# Substitutions in a minibinder against ribonuclease P protein

The target is the ribonuclease P protein component: MRAYDSLRGRREFALVLRRGRKADAGGLTVFAFQAPRAPRRCKVGFILTKKVGNAVERNRFRRRCKCIFDQADTGERGHWYVVHATPPAIGLRFAPLRAALLSAVERSSKRALKTVLPSGST

The starting minibinder is: SEEDEEFEEQLDKLFDLIERFRDQGGDTDPDVSDERFDKLIEILMDFLERNADMVDIDDEEEE

A model of the two together, with the target as the first chain:
């Protein structure tokens, strides 16, 4: 019973990276892509390298981020996100992590909406 | 190892190049097809796939 789905496969990650817009906060980078057909739960994927911590630290970080996505209405419906972290983000305590993640998600989502030109009207 | 360090440096460079390509296009249209940008994205994804044991790209099942 989650408020988000996971990105699946390299194709979905590539699409977010190719078409998404990014925002940074607290050592996190979030890419947001507005999926064309999906008024569904947002999708979230993670790119964490060995540089940011050992396996335990990376798993803890990912679980905390997923908790935030599930707990708050953090992600916009119909948006796909990729979360990339650098070492400063791994060391954040929960409250600063939540603030940074919410900030990056909000700003990247707004940029993704802004990239959609005014509806082609008529 | 040195392999890990080179991997991290290359990944950082690929992300930086992607950002620079998008900045050169401004905010107008990230979907404008550019063969070099498309190739860069393919290189990044191929790089991640070939090095999946060094990067944690996953769907986690939560119970």
């Amino acid at each position: 019973m989650r408020a988000y789905d996971s990105l699946r496969g390299r194709r979905e990650f590539a699409l977010v990276l190719r078409r998404g817009r990014k925002a940074d906060a607290g050592g996190l980078t979030v890419f947001a892509f507005q999926a064309p057909r999906a008024p569904r739960r947002c999708k979230v994927g993670f790119i964490l390298t060995k540089k940011v911590g050992n396996a335990v630290e990376r798993n803890r970080f990912r679980r905390r981020c997923k908790c935030i996505f599930d707990q708050a209405d953090t992600g916009e419906r119909g948006h796909w996100y990729v979360v990339h972290a650098t070492p400063p983000a791994i060391g954040l305590r929960f409250a600063p992590l939540r603030a940074a993640l919410l900030s990056a998600v909000e700003r990247s989502s707004k940029r993704a909406l802004k990239t959609v030109l005014p509806s082609g009207s008529t | 190892s040195e392999e890990d360090e080179e991997f991290e440096e290359q990944l950082d460079k690929l992300f930086d190049l992607i950002e620079r390509f998008r900045d050169q296009g401004g905010d107008t249209d990230p979907d404008v097809s550019d063969e070099r940008f498309d190739k860069l994205i393919e290189i990044l994804m191929d790089f991640l796939e070939r090095n999946a044991d060094m990067v944690d790209i996953d769907d986690e099942e939560e119970e």

All structures here are predicted, and the binding outcomes are computed from them rather than measured.

1. Is binder Glu49 to Asp likely to make the binder stickier toward the target? No, binding is likely unchanged. The shorter acid, in the second helix, loses its packing against target Arg10 but keeps the salt bridge, which may be what matters. The starting design remains the parent sequence, the best so far and the basis of the next round.

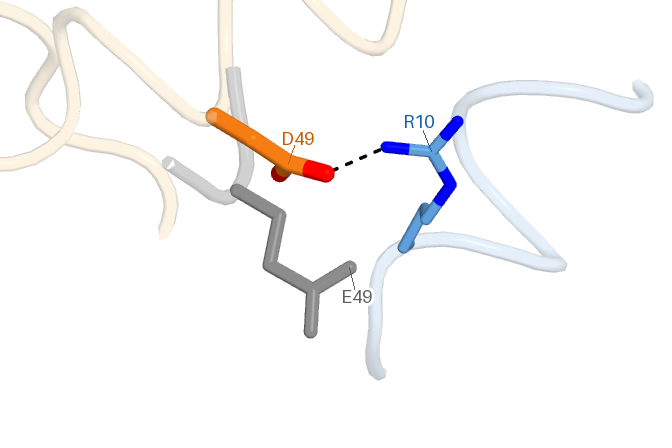
Binder Glu49 to Asp beside target Arg10, with the old side chain gray, the new one orange and target residues blue. In every panel, a dashed line is a polar contact in that particular model; the text counts only contacts that most of the models share.

2. Does Arg22 to Lys leave the binder binding better or worse than the parent sequence? Better, by prediction. In the first helix, the arginine hydrogen-bonds to the target backbone at Arg18, Arg19 and Gly20, but sits near the like charge of target Arg21. Lysine bonds to the backbone at Leu17 and Gly20 instead, and the pose shifts. It is still positive, but its smaller tip plausibly eases the repulsion. Lys22 is carried forward.

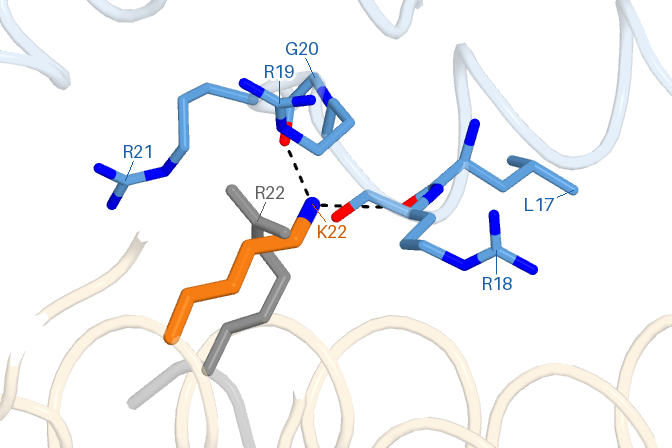
Arg22 to Lys, with target Leu17, Arg18, Arg19, Gly20 and Arg21.

3. Would dropping the variant with Glu8 to His and Asp59 to Tyr mean missing a better binder? No, it is predicted to bind about the same. In a shifted pose, His8 in the first helix keeps the hydrogen bond to target Thr49 and packs against Thr49 and Lys51. In the tail, position 59 trades a salt bridge with target Arg8 for packing against Leu7, Gly9, Arg10 and Phe13. Gains and losses may cancel, and neither substitution is kept.

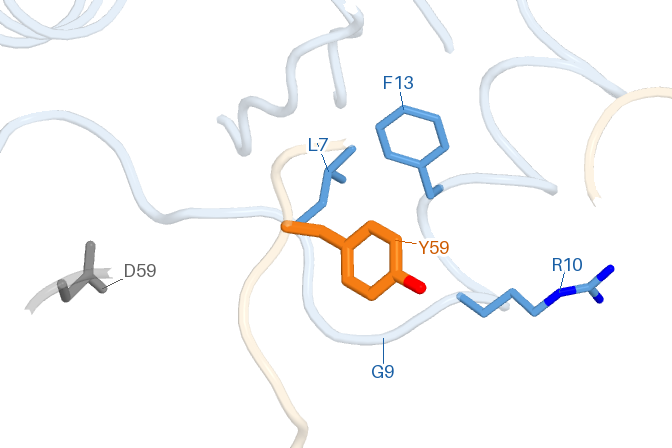
Asp59 to Tyr near target Leu7, Gly9, Arg10 and Phe13, with the old binder laid onto the new pose.

4. What is the expected binding outcome of Met54 to Leu with Asp59 to Tyr? Probably improved binding. Loop residue 54 gives up packing on target Phe13 and Ile47 for a backbone hydrogen bond with Lys50. The pose shifts, binder Asp56 pairs with the backbone of target Leu48, and Tyr59 settles as in round 3. Since tyrosine brings no net gain there, its partner substitution seems to matter, though neither is tested alone. Both enter the parent sequence.

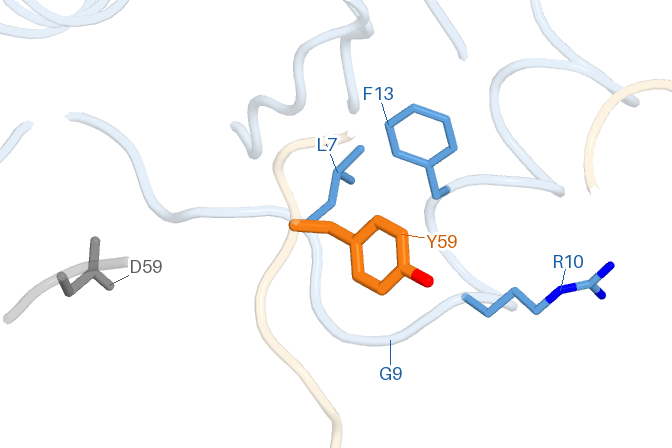
Asp59 to Tyr with target Leu7, Gly9, Arg10 and Phe13, the old binder superimposed on the new pose.

5. Do Asp4 to Asn, Phe7 to Met and Ile41 to Ser together damage binding? They do; predicted binding suffers greatly, and no reliable docking emerges. In the parent sequence, Asp4 and Phe7 of the first helix rest on target Lys51 and Thr49 respectively, while Ile41 of the second lies against Arg18. Losing a charge, a ring and a hydrophobic side chain could each contribute.

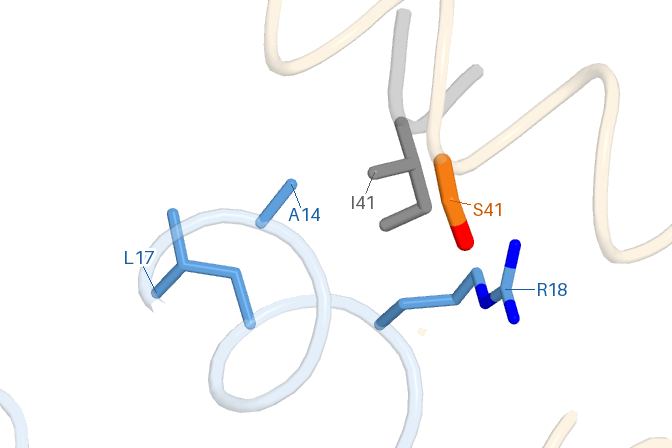
Ile41 to Ser, with target Ala14, Leu17 and Arg18.

6. Are Met45 to Lys and Leu48 to Asp likely to make the binder stickier? No, likely far less sticky, with no trustworthy placement on the target. Both lie in the second helix, where Met45 covers target Arg10, Phe13 and Ala14, and Leu48 meets Ile47. Burying charges against this largely hydrophobic patch is probably costly, because they must shed their water.

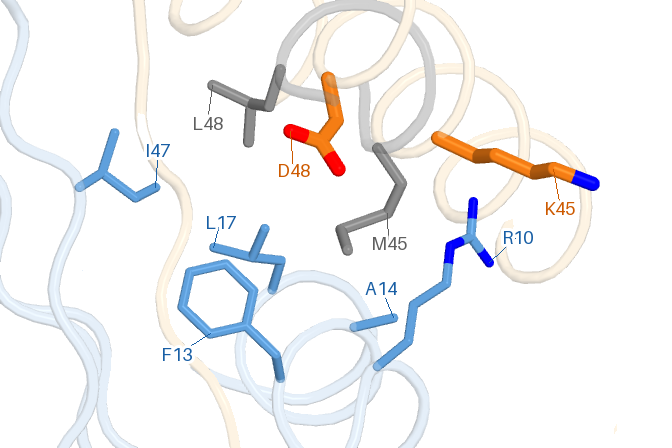
Met45 to Lys and Leu48 to Asp, laid onto the earlier pose, with target Arg10, Phe13, Ala14, Leu17 and Ile47.

7. With Glu5 to Asp, Glu8 to His and Asp56 to Glu, is binding better or worse than in the parent sequence? It is modelled as better. Asp5, in the first helix, keeps the salt bridge to target Lys51. His8 retains the hydrogen bond to Thr49 and adds packing there, while binder Asp12 takes over bonding to target His84. In the binder's strand, Glu56 preserves the backbone pairing with target Leu48 and salt bridges to Arg58 and Arg62. The fit may be subtly refined, but no single substitution can claim the gain. All three are kept.

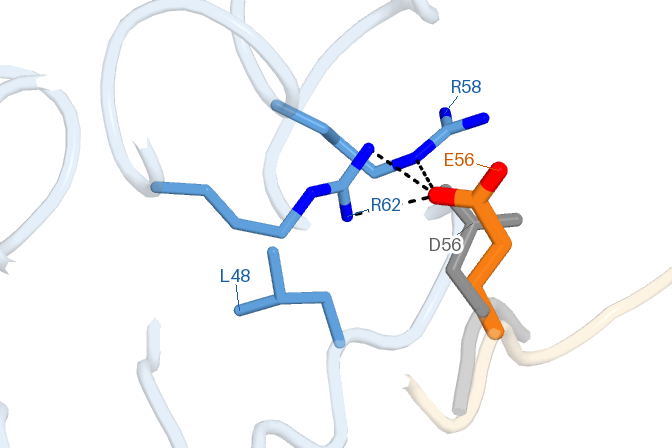
Asp56 to Glu, with target Leu48, Arg58 and Arg62.

8. Would leaving out Asp58 to Asn mean missing a better binder? No, predicted binding is about the same, so Asp58 stays. This strand position loses its salt bridges to target Arg62 and Lys66, yet keeps its backbone hydrogen bond with Phe46 and its packing on Phe46 and Arg62. The charge appears dispensable here.

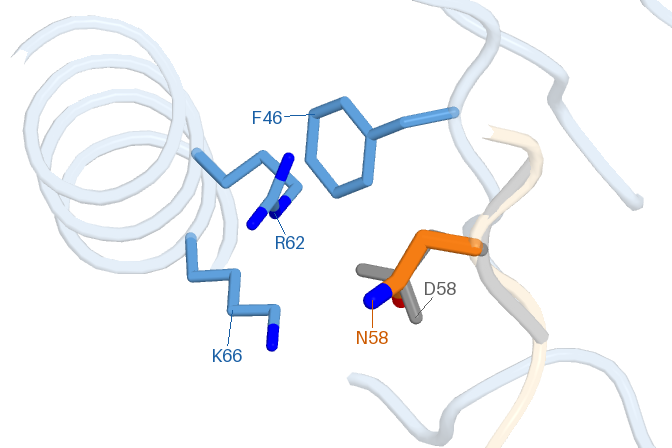
Asp58 to Asn, with target Phe46, Arg62 and Lys66.

9. What should be expected of Glu60 to Asp? Probably unchanged binding. The shorter tail residue loses a salt bridge to target Arg8 and gains packing on Ser6. Its backbone hydrogen bonds with Leu7 and Gly9 persist, suggesting that the main chain does much of the work. The parent sequence keeps Glu60.

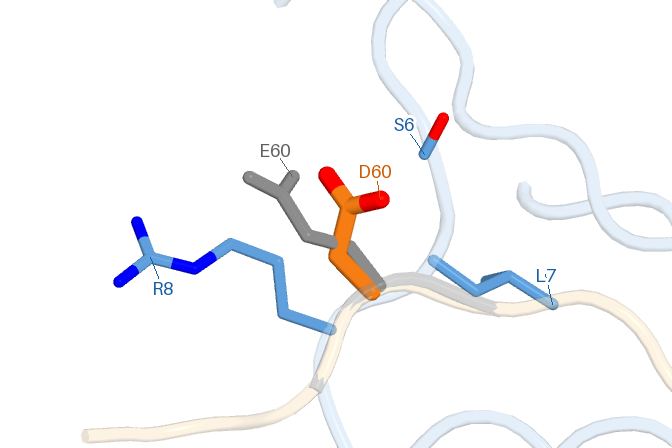
Glu60 to Asp, with target Ser6, Leu7 and Arg8.

10. Does combining Glu42 to Lys with Tyr59 to His harm binding? It does; computed binding declines. Reversing the charge at position 42, in the second helix, removes a salt bridge to target Arg10. His59 makes no lasting contact, whereas tyrosine lies across target Leu7, Gly9, Arg10 and Phe13. Either loss could be responsible, and some first-helix packing disappears too.

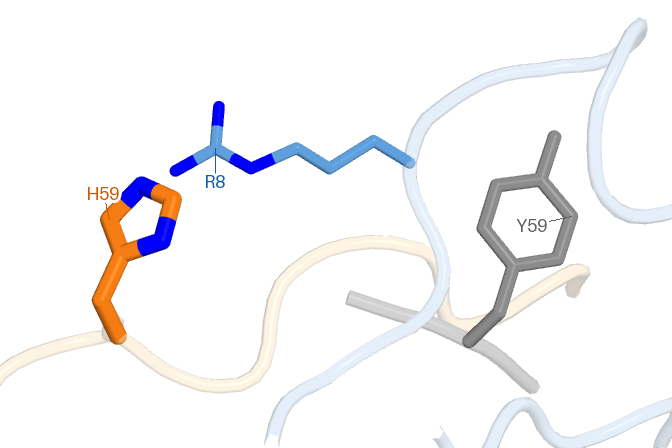
Tyr59 to His near target Arg8, with the old binder laid onto the new pose.

11. Is Phe7 to Tyr likely to make the binder stickier? No, likely much less sticky. The ring still packs on target Thr49 and now reaches Lys51, but other first-helix contacts vanish: binder His8 and Asp12 lose their hydrogen bonds to target Thr49 and His84, and binder Phe15 leaves target Ile47. The added hydroxyl may unsettle the helix's seating.

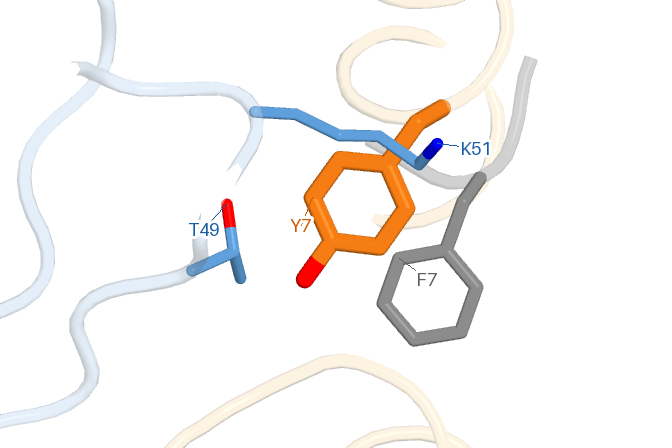
Phe7 to Tyr, with target Thr49 and Lys51.

12. Do Asp23 to Trp, Asp34 to Gln and Asp58 to Met leave binding better or worse? Far worse in the prediction, which finds no dependable binding arrangement. Asp23, in the first helix, had salt bridges to target Arg21 and Arg111, while loop residue Asp34 only grazed Arg18. Round 8 shows that Asp58 can spare its charge, so suspicion falls on losing Asp23, on the new bulk, or on removing several acids at once opposite a basic surface.

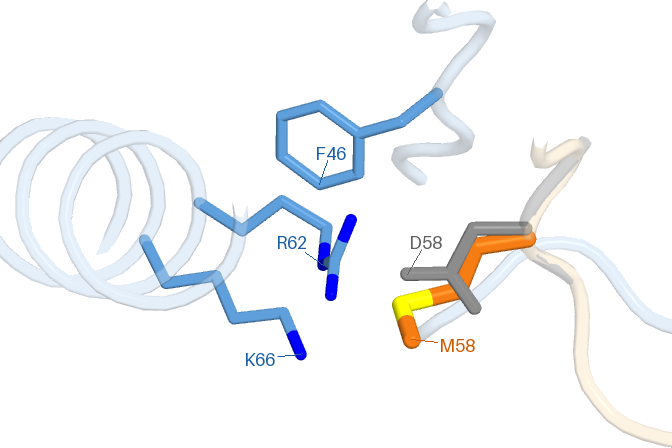
Asp58 to Met, with target Phe46, Arg62 and Lys66.

13. Would discarding the variant with Asp12 to Tyr, Phe15 to Ile and Met45 to Gln sacrifice a better binder? No, predicted binding falls sharply, and the binder's position becomes uncertain. The substitutions remove Asp12's hydrogen bond to target His84, the Phe15 ring that spans target Phe31, Ile47 and His84, and the methionine over target Phe13. Both helices probably lose their fit, though the blame cannot be divided.

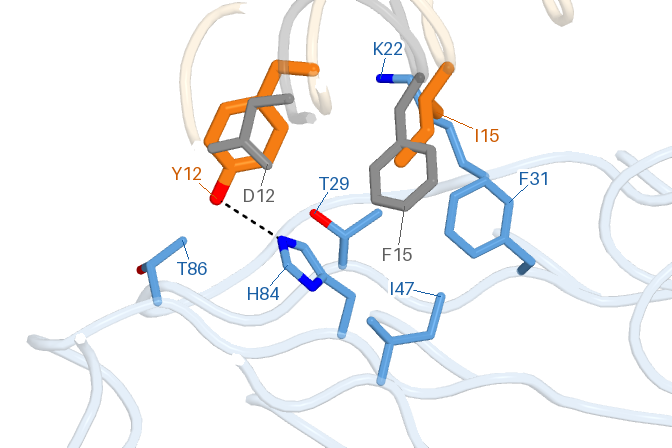
Phe15 to Ile and Asp12 to Tyr, with target Lys22, Thr29, Phe31, Ile47, His84 and Thr86.

14. What is the expected outcome of Leu44 to Asn? Probably greatly diminished binding. Leu44, in the second helix, only brushes target Leu17; asparagine makes no stable contact, and binder Ile57 loses its packing on target Ile47. Such small contact changes hardly explain the drop. Leucine may support the binder's own core, and asparagine is also a poor helix former.

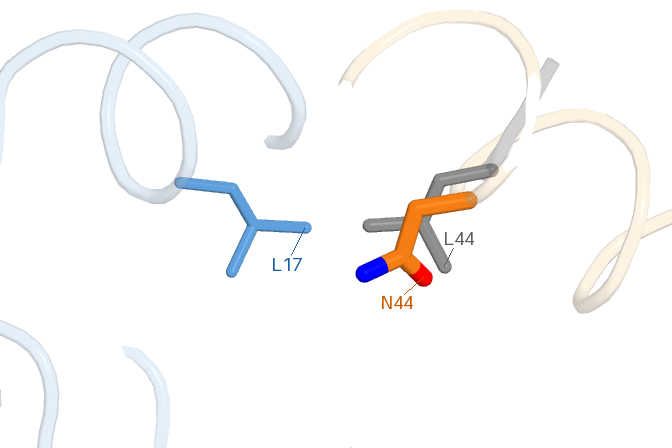
Leu44 to Asn, with target Leu17.

15. Do Leu11 to Arg and Ile41 to Lys damage binding? They do, severely by prediction, leaving no convincing complex. Leu11, in the first helix, lies at the fringe of target Ile47, Thr49 and His84, and Ile41 packs on target Arg18. Positive charges probably suit neither the hydrophobic space between the proteins nor a neighboring arginine.

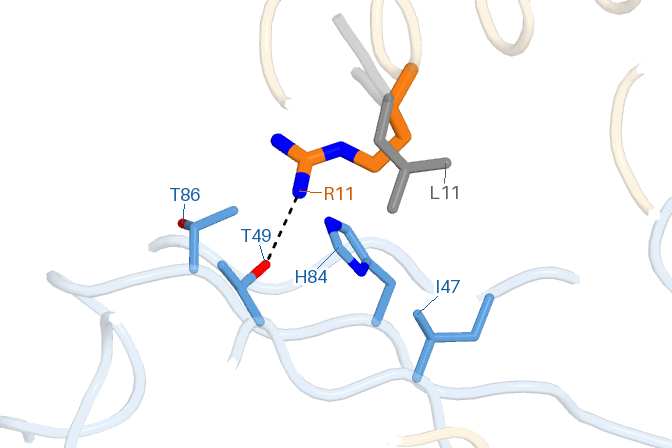
Leu11 to Arg, with target Ile47, Thr49, His84 and Thr86.

16. Are Ile18 to Gln, Glu19 to Ile and Leu44 to Asn likely to make the binder stickier? No, likely far less sticky. In the first helix, position 18 loses its light touch on target Leu17. Position 19 loses salt bridges to target Arg21 and Arg111 and a hydrogen bond to the backbone of target Lys22. Other contacts along that helix also go. Asn44 is very damaging alone in round 14, so the cost of the other two remains unknown.

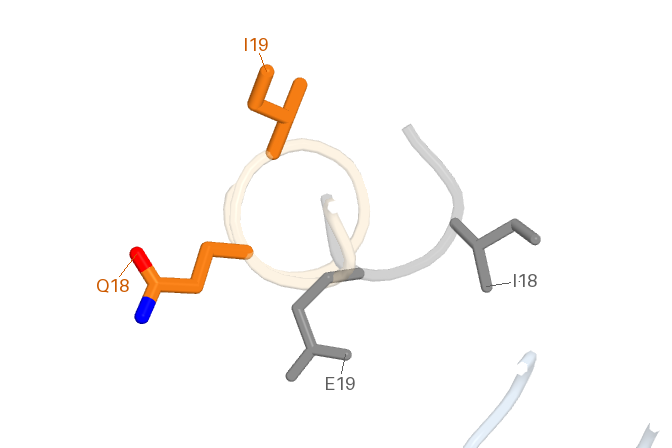
Glu19 to Ile and Ile18 to Gln, with the old binder laid onto the new pose and no target residue near enough to draw.

17. Does Leu48 to Met leave binding better or worse than in the parent sequence? Better, as modelled. Leucine now makes only glancing contact with target Ile47, whereas methionine packs against it. The longer, flexible side chain probably fills the gap while staying hydrophobic, unlike the aspartate of round 6. Met48 is carried forward.

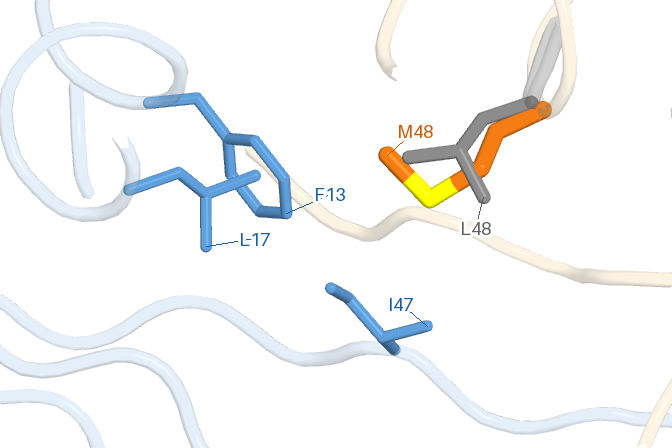
Leu48 to Met, with target Phe13, Leu17 and Ile47.

18. Would passing over Ile41 to Ala with Glu49 to Arg mean missing a better binder? No, binding is predicted to decline steeply. Ala41 still touches target Arg18, though it offers less surface. Arg49 replaces a salt bridge to target Arg10 with a nearby like charge. Repulsion is a plausible cause, consistent with aspartate being tolerated in round 1, but the smaller residue at 41 may share the blame.

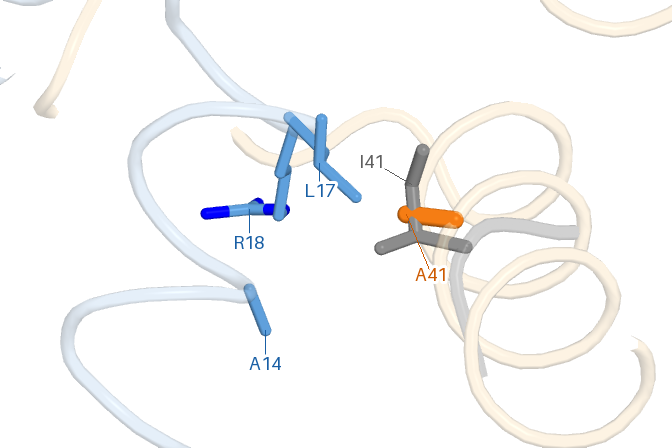
Ile41 to Ala, with target Ala14, Leu17 and Arg18.

19. What is the expected outcome of Phe37 to Val, Ile57 to Val and Asp58 to Glu? Probably improved binding. Val37, in the second helix, largely withdraws from target Arg18. In the strand, Val57 keeps target Phe13 but releases Ile47. Glu58 holds the backbone pairing with target Phe46 and makes salt bridges to Arg62 and Lys66, which Asp58 lacks in the current parent's model. Longer reach may help, but round 8 cautions against crediting charge alone, and the valines are not tested separately. All three are kept.

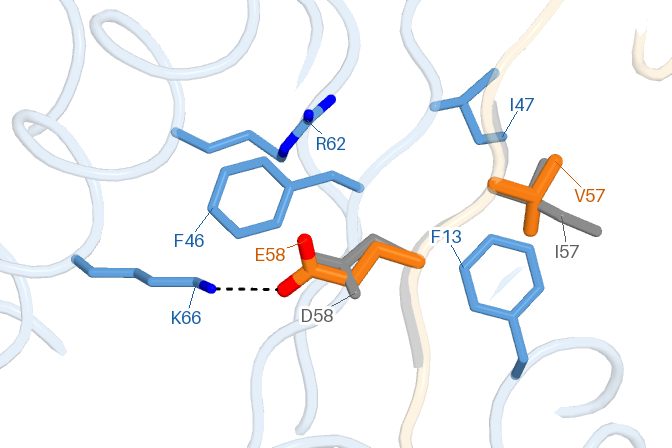
Asp58 to Glu and Ile57 to Val, with target Phe13, Phe46, Ile47, Arg62 and Lys66.

The design from round 19 is the best overall, with a confidently modelled interface and predicted binding far better than at the start. Its sequence is: SEEDDEFHEQLDKLFDLIERFKDQGGDTDPDVSDERVDKLIEILMDFMERNADLVEVEYEEEE

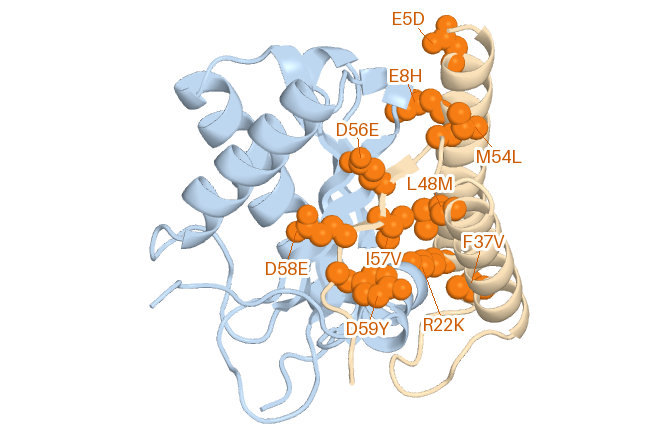
The final complex, with the target pale blue, the binder pale orange and side chains that differ from the start as orange spheres.

For this target, the predictions favor a hydrophobic center bordered by acids. At the center, binder Phe7 meets target Thr49, Phe15 covers Phe31, Ile47 and His84, Ile41 lies against Leu17 and Arg18, Met45 covers Phe13 and Ala14, and Met48 reaches Ile47. Binder Leu44 appears to support them despite little direct contact.

Around the edge, the favored design places acids at 5 for target Lys51, at 19 and 23 for Arg21 and Arg111, at 42 and 49 for Arg10, and at 56 and 58 for Arg58, Arg62 and Lys66, although the charge at 58 can be spared. Lysine is preferred to arginine at binder position 22. The binder's strand and tail pair with the target backbone at Lys50, Leu48, Phe46, Leu7 and Gly9, with binder Tyr59 resting against target Arg10 and Phe13.

The predictions argue most directly against tyrosine at binder position 7 and asparagine at 44. Less certainly, because the evidence comes from combined substitutions, they disfavor polar or charged residues in the hydrophobic center, removing several acids together, and new positive charges facing target Arg10 or Arg18.